Maturing a nanobody in silico against the DNA polymerase III delta subunit

The target was the delta subunit of DNA polymerase III from Rhodobacterales, or possibly one domain of it. In bacteria this subunit belongs to the clamp loader, which places the sliding clamp on DNA.

Target sequence: MLDILTYIAGIDRPKLLVKAARIGADTYHRDRHLPRLLRSAGAPKSALSLLKLAEIEADLNTQRVAKDATYSVTRHVAVLSAIVGEARLMQAAARE

The binder was a nanobody, a single antibody domain that reaches its target mainly through three loops, CDR1, CDR2 and CDR3. Residues were numbered sequentially along each chain shown.

Starting nanobody: EVQLVESGGGLVQAGGSLRLSCVASGIDISRHLQAWYRQPPGNERDWVATIYGDGTYYADSVKGRFTVSRDNAKNTLYLQMNSLEPEDTATYYCWDPNKKIWGQGTLVTVSS

Computed backbone of the complex, before any changes:
Amino acid sequence: MLDILTYIAGIDRPKLLVKAARIGADTYHRDRHLPRLLRSAGAPKSALSLLKLAEIEADLNTQRVAKDATYSVTRHVAVLSAIVGEARLMQAAARE
Amino acid sequence: EVQLVESGGGLVQAGGSLRLSCVASGIDISRHLQAWYRQPPGNERDWVATIYGDGTYYADSVKGRFTVSRDNAKNTLYLQMNSLEPEDTATYYCWDPNKKIWGQGTLVTVSS
Repeated sequence: MLDILTYIAGIDRPKLLVKAARIGADTYHRDRHLPRLLRSAGAPKSALSLLKLAEIEADLNTQRVAKDATYSVTRHVAVLSAIVGEARLMQAAARE
Repeated sequence: EVQLVESGGGLVQAGGSLRLSCVASGIDISRHLQAWYRQPPGNERDWVATIYGDGTYYADSVKGRFTVSRDNAKNTLYLQMNSLEPEDTATYYCWDPNKKIWGQGTLVTVSS
């Protein structure tokens, strides 16, 4: 079973960024945070949300590596936190 | 170089079945998030199915008819499509959001 830690290792982000995202995931609330992150009227199903978040995260990582002036570490942590949060929800649903 | 190559599309009558393949190179799909999308003629790409870990997830329009799976030894993602309907006519794409790459697509035409 692929868990969130294996996924995060596969995308190879800096350890400090990952640590902040794991902490941020503890306060993640999908109804509050997800519409703003995805610019959607509601919260899509977790699987579709995870796909959309992963794409946004890849864009943010490109900005980080390029030292783009528009890069926001706060937004990057928020998106990664949501990725962790959605994956946890998907795993919890599968156990029921 | 990362590549995704779809195959297995074709013409099939309504009620029929078809299995699509997506062969990945340059990435290990067992460590990545993978999805199938489809683009009906003249329309935007729509999400079809996602595989994450051992979990599989589907759009409501295909649930119960389509099954996504993968073979990690072959680095290949599959989409088994059963009970096909004319509305399933589309070009089918596999998608890796981390690398932000699409395959070239494989056309599925379902005739009545």

Structures and outcomes alike were computed, not measured: every effect on binding was read from how a structure prediction model scored the interface.

The site was a largely helical surface. Its greasy part included the target's Tyr7, Ala47, Leu48, Leu50, Leu51, Ala87 and Met90, and acidic Glu55 and Asp59 lay to one side. In the starting model, CDR1 Leu33 and framework Trp47 covered the leucines, and CDR2 Thr50, Tyr52 and Tyr57 spread over Ala47, Met90 and their neighbors. The side chain of CDR2 Asp54 hydrogen-bonded to the backbone of Met1. In CDR3, Pro97 sat against Leu51, Ala54 and Glu55, Asn98 hydrogen-bonded to Tyr7, and Lys100 formed a salt bridge with Asp59. Each candidate below was compared with the reference, meaning the best design so far.

The first candidate carried Thr50Ile + Asn98His, in CDR2 and CDR3. It was inferior by the score, so the starting design remained the reference. Ile50 still touched Ala47 and Leu51, and His98 kept the hydrogen bond to Tyr7. Some contacts elsewhere were lost, including Trp47 on Leu51 and Asp54 on Met1, which may account for the drop.

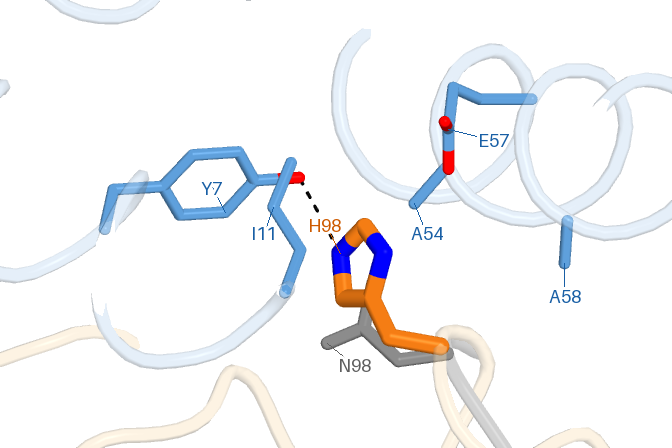
Close-up of Asn98His, with the old side chain gray, the new one orange and the target's Tyr7, Ile11, Ala54, Glu57 and Ala58 blue. Each close-up shows one of several predicted models, with close polar atoms joined by dashes; the text counts only contacts that most of the models share.

The next candidate combined Thr50Glu + Tyr57Lys + Trp95Phe. It was far inferior by the score, and the reference stood. Thr50 had rested on Ala47 and Leu51, Tyr57 on Ala47 and Met90, and Trp95 on Glu55; the model could not place the replacements reliably. Two charged side chains facing a greasy patch were a likely cause, though the three substitutions were not separated.

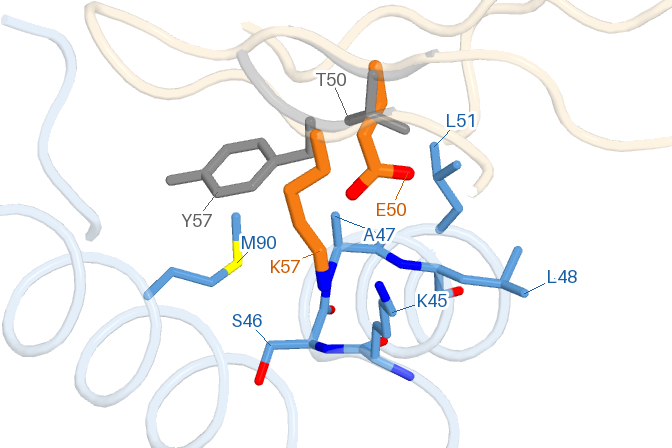
Close-up of Thr50Glu and Tyr57Lys laid onto the earlier design's pose, near the target's Ala47, Leu51 and Met90.

Thr50Arg + Gly53Phe followed, both in CDR2. By the score this pair was also far inferior, leaving the reference unchanged. Gly53 had only brushed Leu2, whereas Thr50 had sat on Ala47 and Leu51. The long, charged arginine was probably a poor match for those nonpolar residues, but the phenylalanine may have contributed.

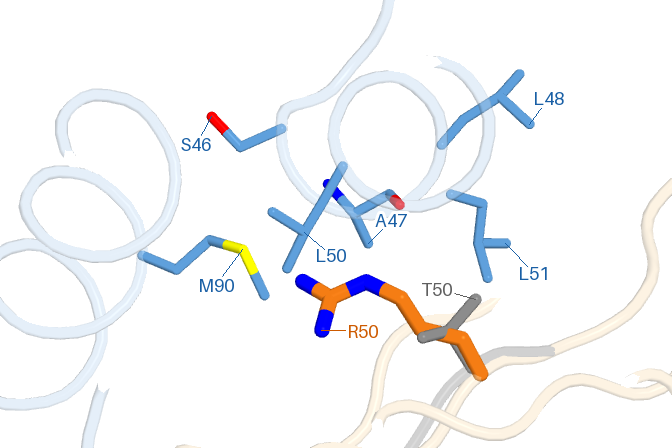
Close-up of Thr50Arg laid onto the earlier design's pose, near the target's Ala47, Leu50, Leu51 and Met90.

Another candidate joined Arg31Tyr in CDR1 + Asp54Met in CDR2. It proved far inferior by the score, and the starting design stayed the reference. Arg31 had made only loose contact around Thr6, Tyr7, Ala9 and Gly10. Methionine could not be expected to replace the hydrogen bond from Asp54 to Met1's backbone, which may have mattered more.

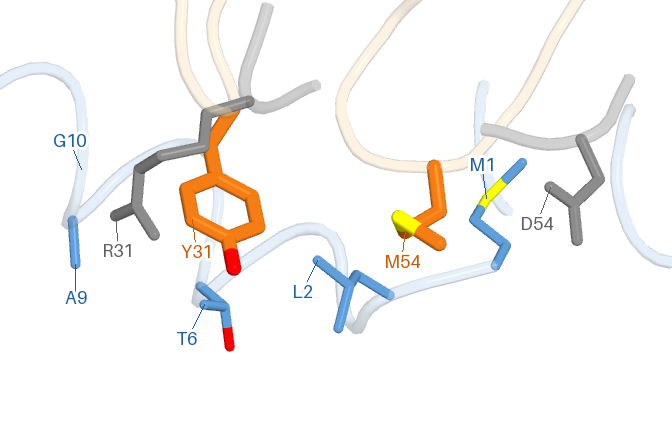
Close-up of Arg31Tyr and Asp54Met, near the target's Met1, Leu2, Thr6, Ala9 and Gly10.

Ala35Ile + Asn98Tyr enlarged one side chain in CDR1 and one in CDR3. The result was far inferior by the score, so neither was kept. Ala35 had fitted against Leu51, and Asn98 had bonded to Tyr7 and touched Ile11. The added bulk at one or both positions may have been too much, as no trustworthy placement emerged.

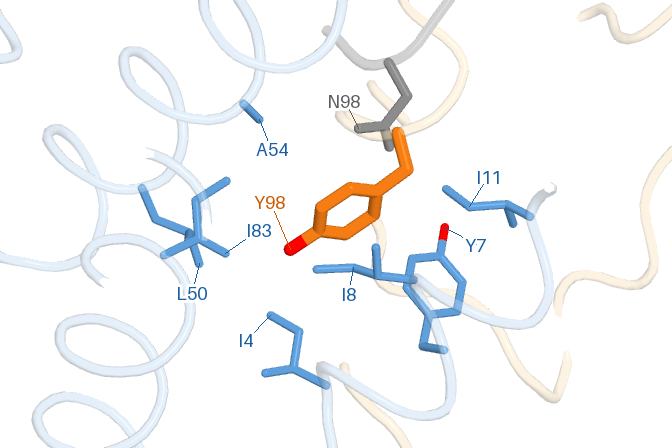
Close-up of Asn98Tyr, near the target's Tyr7, Ile11, Leu50 and Ala54.

Pro97Val + Asn98Ile changed two neighbors in CDR3. Again the candidate was far inferior by the score, and the reference held. Pro97 had covered Leu51, Ala54 and Glu55. Isoleucine has no side-chain group to hydrogen-bond with Tyr7 as Asn98 had, a plausible part of the loss.

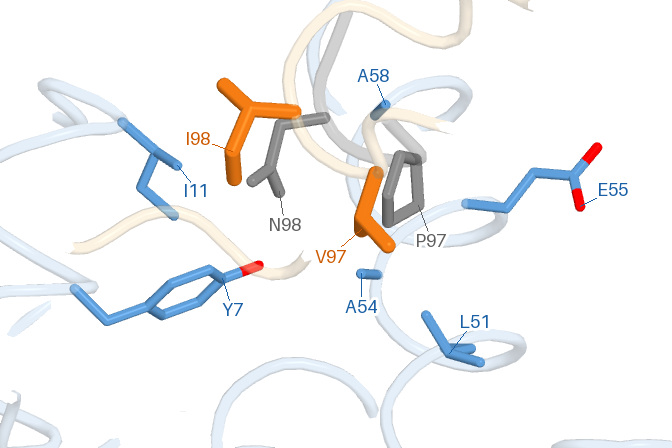
Close-up of Pro97Val and Asn98Ile laid onto the earlier design's pose, near the target's Tyr7, Ile11, Leu51, Ala54 and Glu55.

Asp54Glu + Pro97Asp + Asn98Asp came next. This triple was far inferior by the score and was set aside. It kept the negative charge at position 54 and added two more in CDR3. Asp97 would have replaced a proline lying against the target's acidic Glu55, so repulsion between like charges was a reasonable suspect.

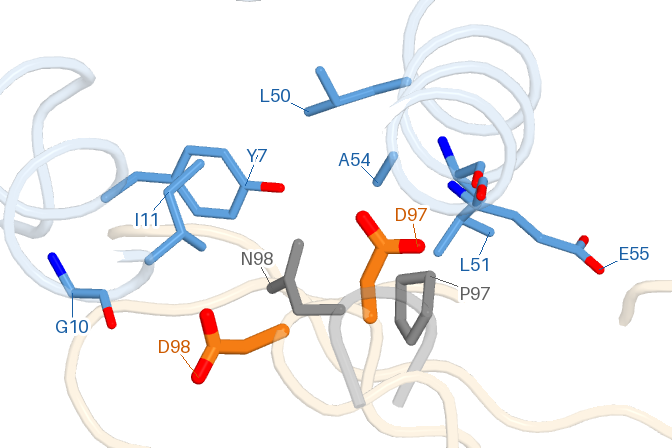
Close-up of Pro97Asp and Asn98Asp laid onto the earlier design's pose, near the target's Tyr7, Ile11, Leu51, Ala54 and Glu55.

Arg31Tyr was then tried again, this time with Tyr57Gly. The pair was superior by the score, and the design with Tyr31 and Gly57 became the reference. Tyr31 now lay against Leu2, while Gly57 merely grazed Ala47 and Met90. Thr50 gained a side-chain hydrogen bond to Ala47's backbone, and Tyr52 lost contact with Leu50, Ala87 and Met90. Tyr31's aromatic ring may have suited Leu2 better than a charged arginine had, but the gain belonged to the pair.

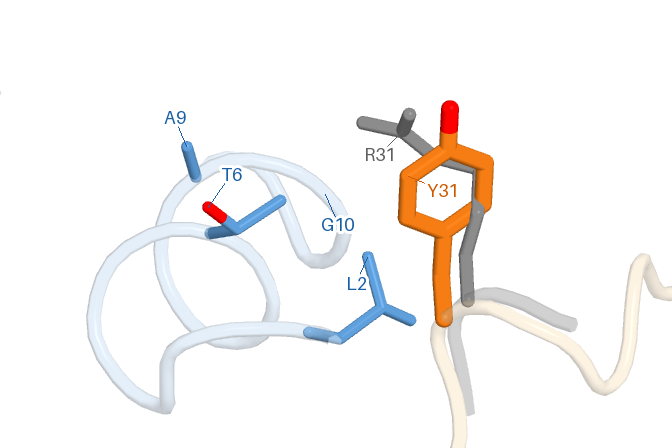
Close-up of Arg31Tyr, near the target's Leu2, Thr6, Ala9 and Gly10.

Against this new reference, a candidate carried Thr50His + Tyr52Ile + Lys100Arg. It was neither superior nor inferior by the score, and the reference was retained. The whole pose shifted. Ile52 gave up the hydrogen bonds of Tyr52 to the backbone of Leu2, Asp3 and Ile4, and Arg100 exchanged the salt bridge with Asp59 for one with Glu57. That arginine also came near the target's Arg13, a like charge that may have offset some of its gains.

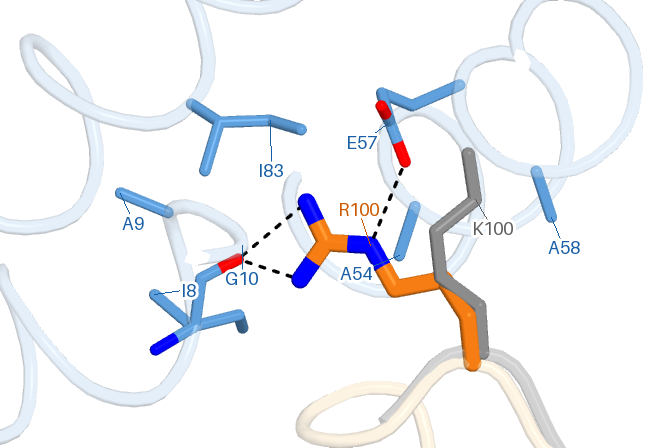
Close-up of Lys100Arg with the old binder laid onto the new pose, near the target's Ile8, Ala54, Glu57 and Ala58.

His32Ser + Tyr52Ile + Asn98His was tested next. This candidate was superior by the score, and all three substitutions were carried forward. Ser32, like His32, barely met Tyr7. Ile52 lost the backbone hydrogen bonds but rested on Tyr7, Leu50 and Met90. Asn98 had been only loosely engaged in this reference; His98 hydrogen-bonded to Tyr7 and Glu57 and lay against Ile11 and Ala54. Histidine's mix of polarity and aromaticity probably suited that spot, though its share of the gain was not isolated.

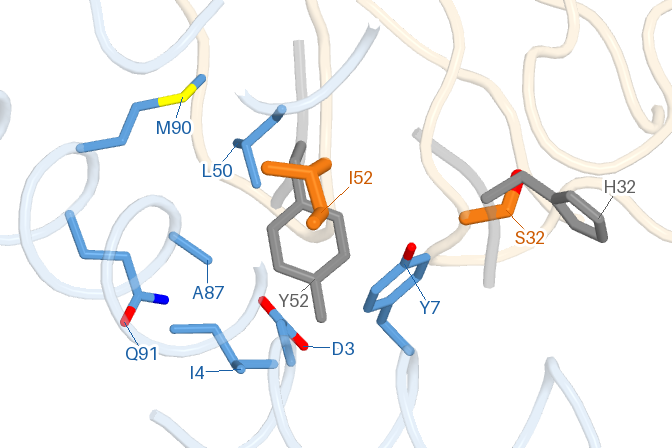
Close-up of His32Ser and Tyr52Ile, near the target's Asp3, Ile4, Tyr7, Leu50, Met90 and Gln91.

Gly57Met + Lys100Arg followed. By the score the candidate was level with the reference, which did not change. Met57 covered Ala47 and Met90, and Arg100 kept the salt bridge with Asp59. However, Thr50 lost its hydrogen bond to Ala47's backbone and Leu33 its contact with Tyr7, so gains and losses may have canceled.

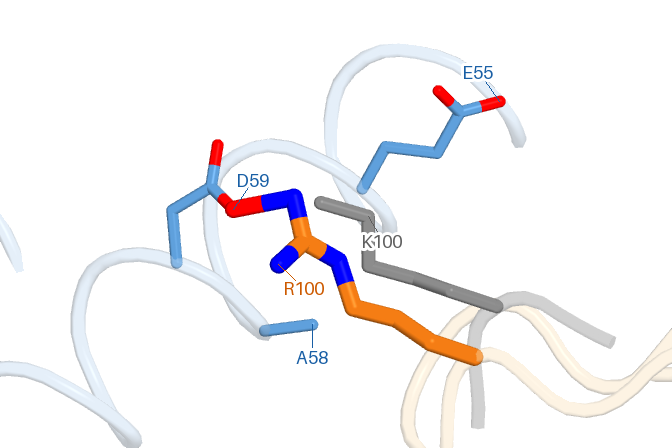
Close-up of Lys100Arg, near the target's Glu55, Ala58 and Asp59.

Ser32Gly + Lys99Arg altered one residue in CDR1 and one in CDR3. The pair was superior by the score, and Gly32 and Arg99 joined the reference. Gly32 still barely met Tyr7, and position 99 had no steady partner on the target before or after. The contacts did not explain the improvement.

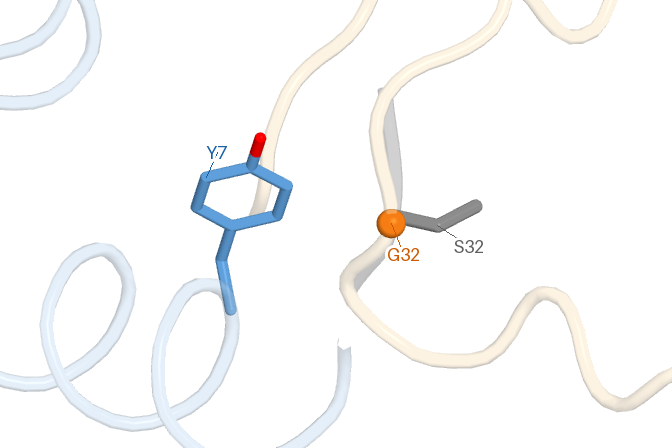
Close-up of Ser32Gly, near the target's Tyr7.

Leu33Arg + Gly53Arg + Pro97Val was the next set. It was far inferior by the score and was dropped. Leu33 had been buried against Tyr7, Leu50 and Leu51, Gly53 had scarcely met Asp3, and Pro97 had rested on Leu51 and Ala54. Placing a charged arginine among the leucines was a likely problem, although the others changed too.

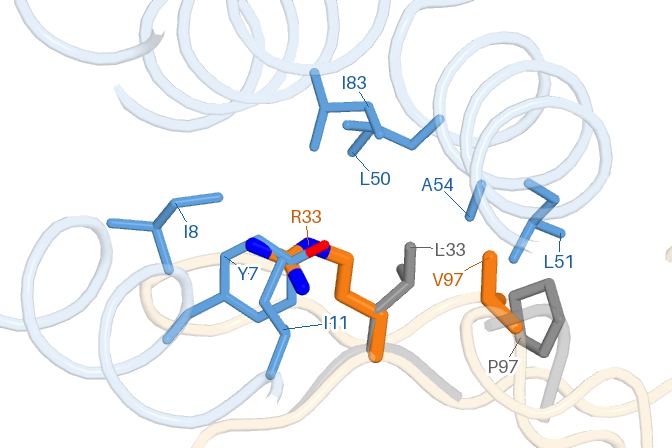
Close-up of Leu33Arg and Pro97Val laid onto the earlier design's pose, near the target's Tyr7, Leu50, Leu51 and Ala54.

Gly32Ser + Thr50Ile returned serine to position 32 and isoleucine to position 50. This candidate was superior by the score and became the reference. Ile50 gave up threonine's hydrogen bond to Ala47's backbone but now touched Ala47, Leu50, Leu51 and Met90. Its larger nonpolar surface probably suited that patch. The same substitution had been part of an inferior pair in the starting design, so its surroundings, or its partner, seemed to matter.

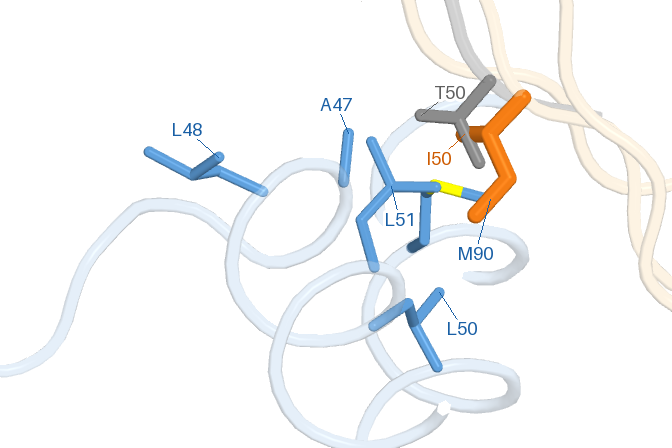
Close-up of Thr50Ile, near the target's Ala47, Leu48, Leu50, Leu51 and Met90.

Ile52Lys + Asp54Thr then changed two CDR2 positions. The outcome was far inferior by the score, and the reference stayed. Ile52 had lain on Tyr7 and Ala87, where a lysine's charge was probably unwelcome. Asp54 had contacted Asp3 and hydrogen-bonded to it through its own backbone, so its replacement may also have contributed.

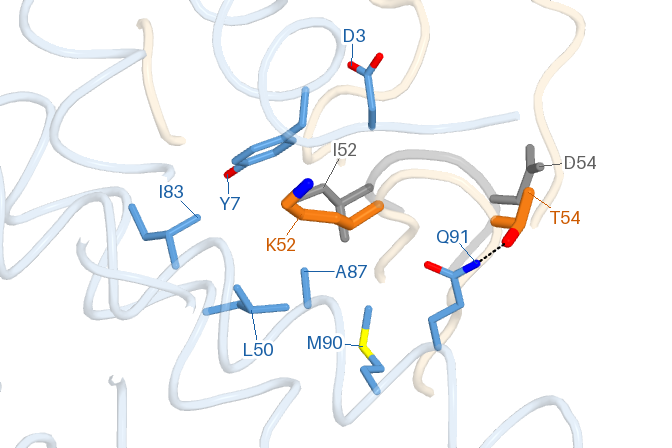
Close-up of Ile52Lys and Asp54Thr, near the target's Asp3, Tyr7, Leu50, Ala87 and Met90.

Ser32Thr + Asp54Tyr was also compared with that reference. It was far inferior by the score and was not adopted. Thr32 still grazed Tyr7, and Tyr54 kept both the backbone hydrogen bond and the contact with Asp3. It even removed a negative charge close to Asp3, so the contacts left the size of the drop unexplained.

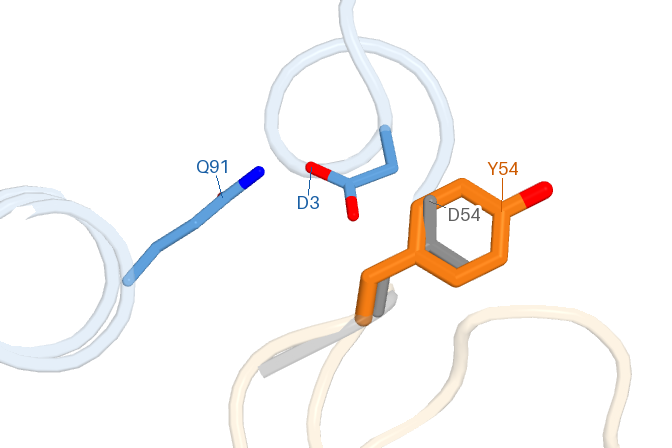
Close-up of Asp54Tyr, near the target's Asp3 and Gln91.

The best design overall therefore carried Arg31Tyr + His32Ser + Thr50Ile + Tyr52Ile + Tyr57Gly + Asn98His + Lys99Arg, and it was far superior by the score to the starting nanobody.

Final nanobody: EVQLVESGGGLVQAGGSLRLSCVASGIDISYSLQAWYRQPPGNERDWVAIIIGDGTGYADSVKGRFTVSRDNAKNTLYLQMNSLEPEDTATYYCWDPHRKIWGQGTLVTVSS

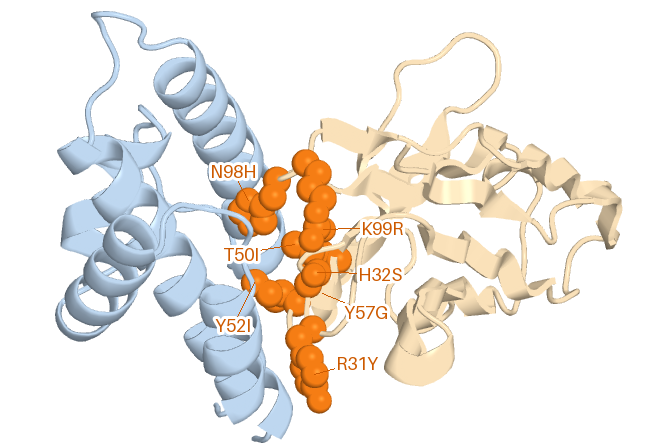
The whole final complex, with the target pale blue, the binder pale orange and the side chains that differ from the start shown as orange spheres.

Taken together, the predictions favored a binder with a greasy center and polar or charged groups at its edges. At positions 50 and 52, isoleucine met the patch formed by Ala47, Leu50, Leu51, Met90, Tyr7 and Ala87, with Trp47 beside it on Ala47, Leu48 and Leu51. Charged residues there were best avoided: glutamate or arginine at 50 and lysine at 52 appeared only in far inferior candidates. Arginine at 33 fared no better. Tyrosine at 31 suited the area around Asp3, Thr6 and Tyr7, but only in some combinations. Position 57 accepted glycine, and methionine in a candidate that scored level.

In CDR3, the predictions favored histidine at 98, where it could bond with Tyr7 and Glu57; tyrosine, isoleucine and aspartate all featured in far inferior sets. Proline was the safer choice at 97, since valine and aspartate did no better. A positive charge at 100 paired with the target's acidic residues, and arginine there scored level with lysine in two mixed candidates. Aspartate at 54 was worth keeping, as every candidate that replaced it was far inferior. Almost all these lessons came from substitutions made together, so they are best treated as leads to test one at a time. Whether any of these designs binds in reality remained unknown.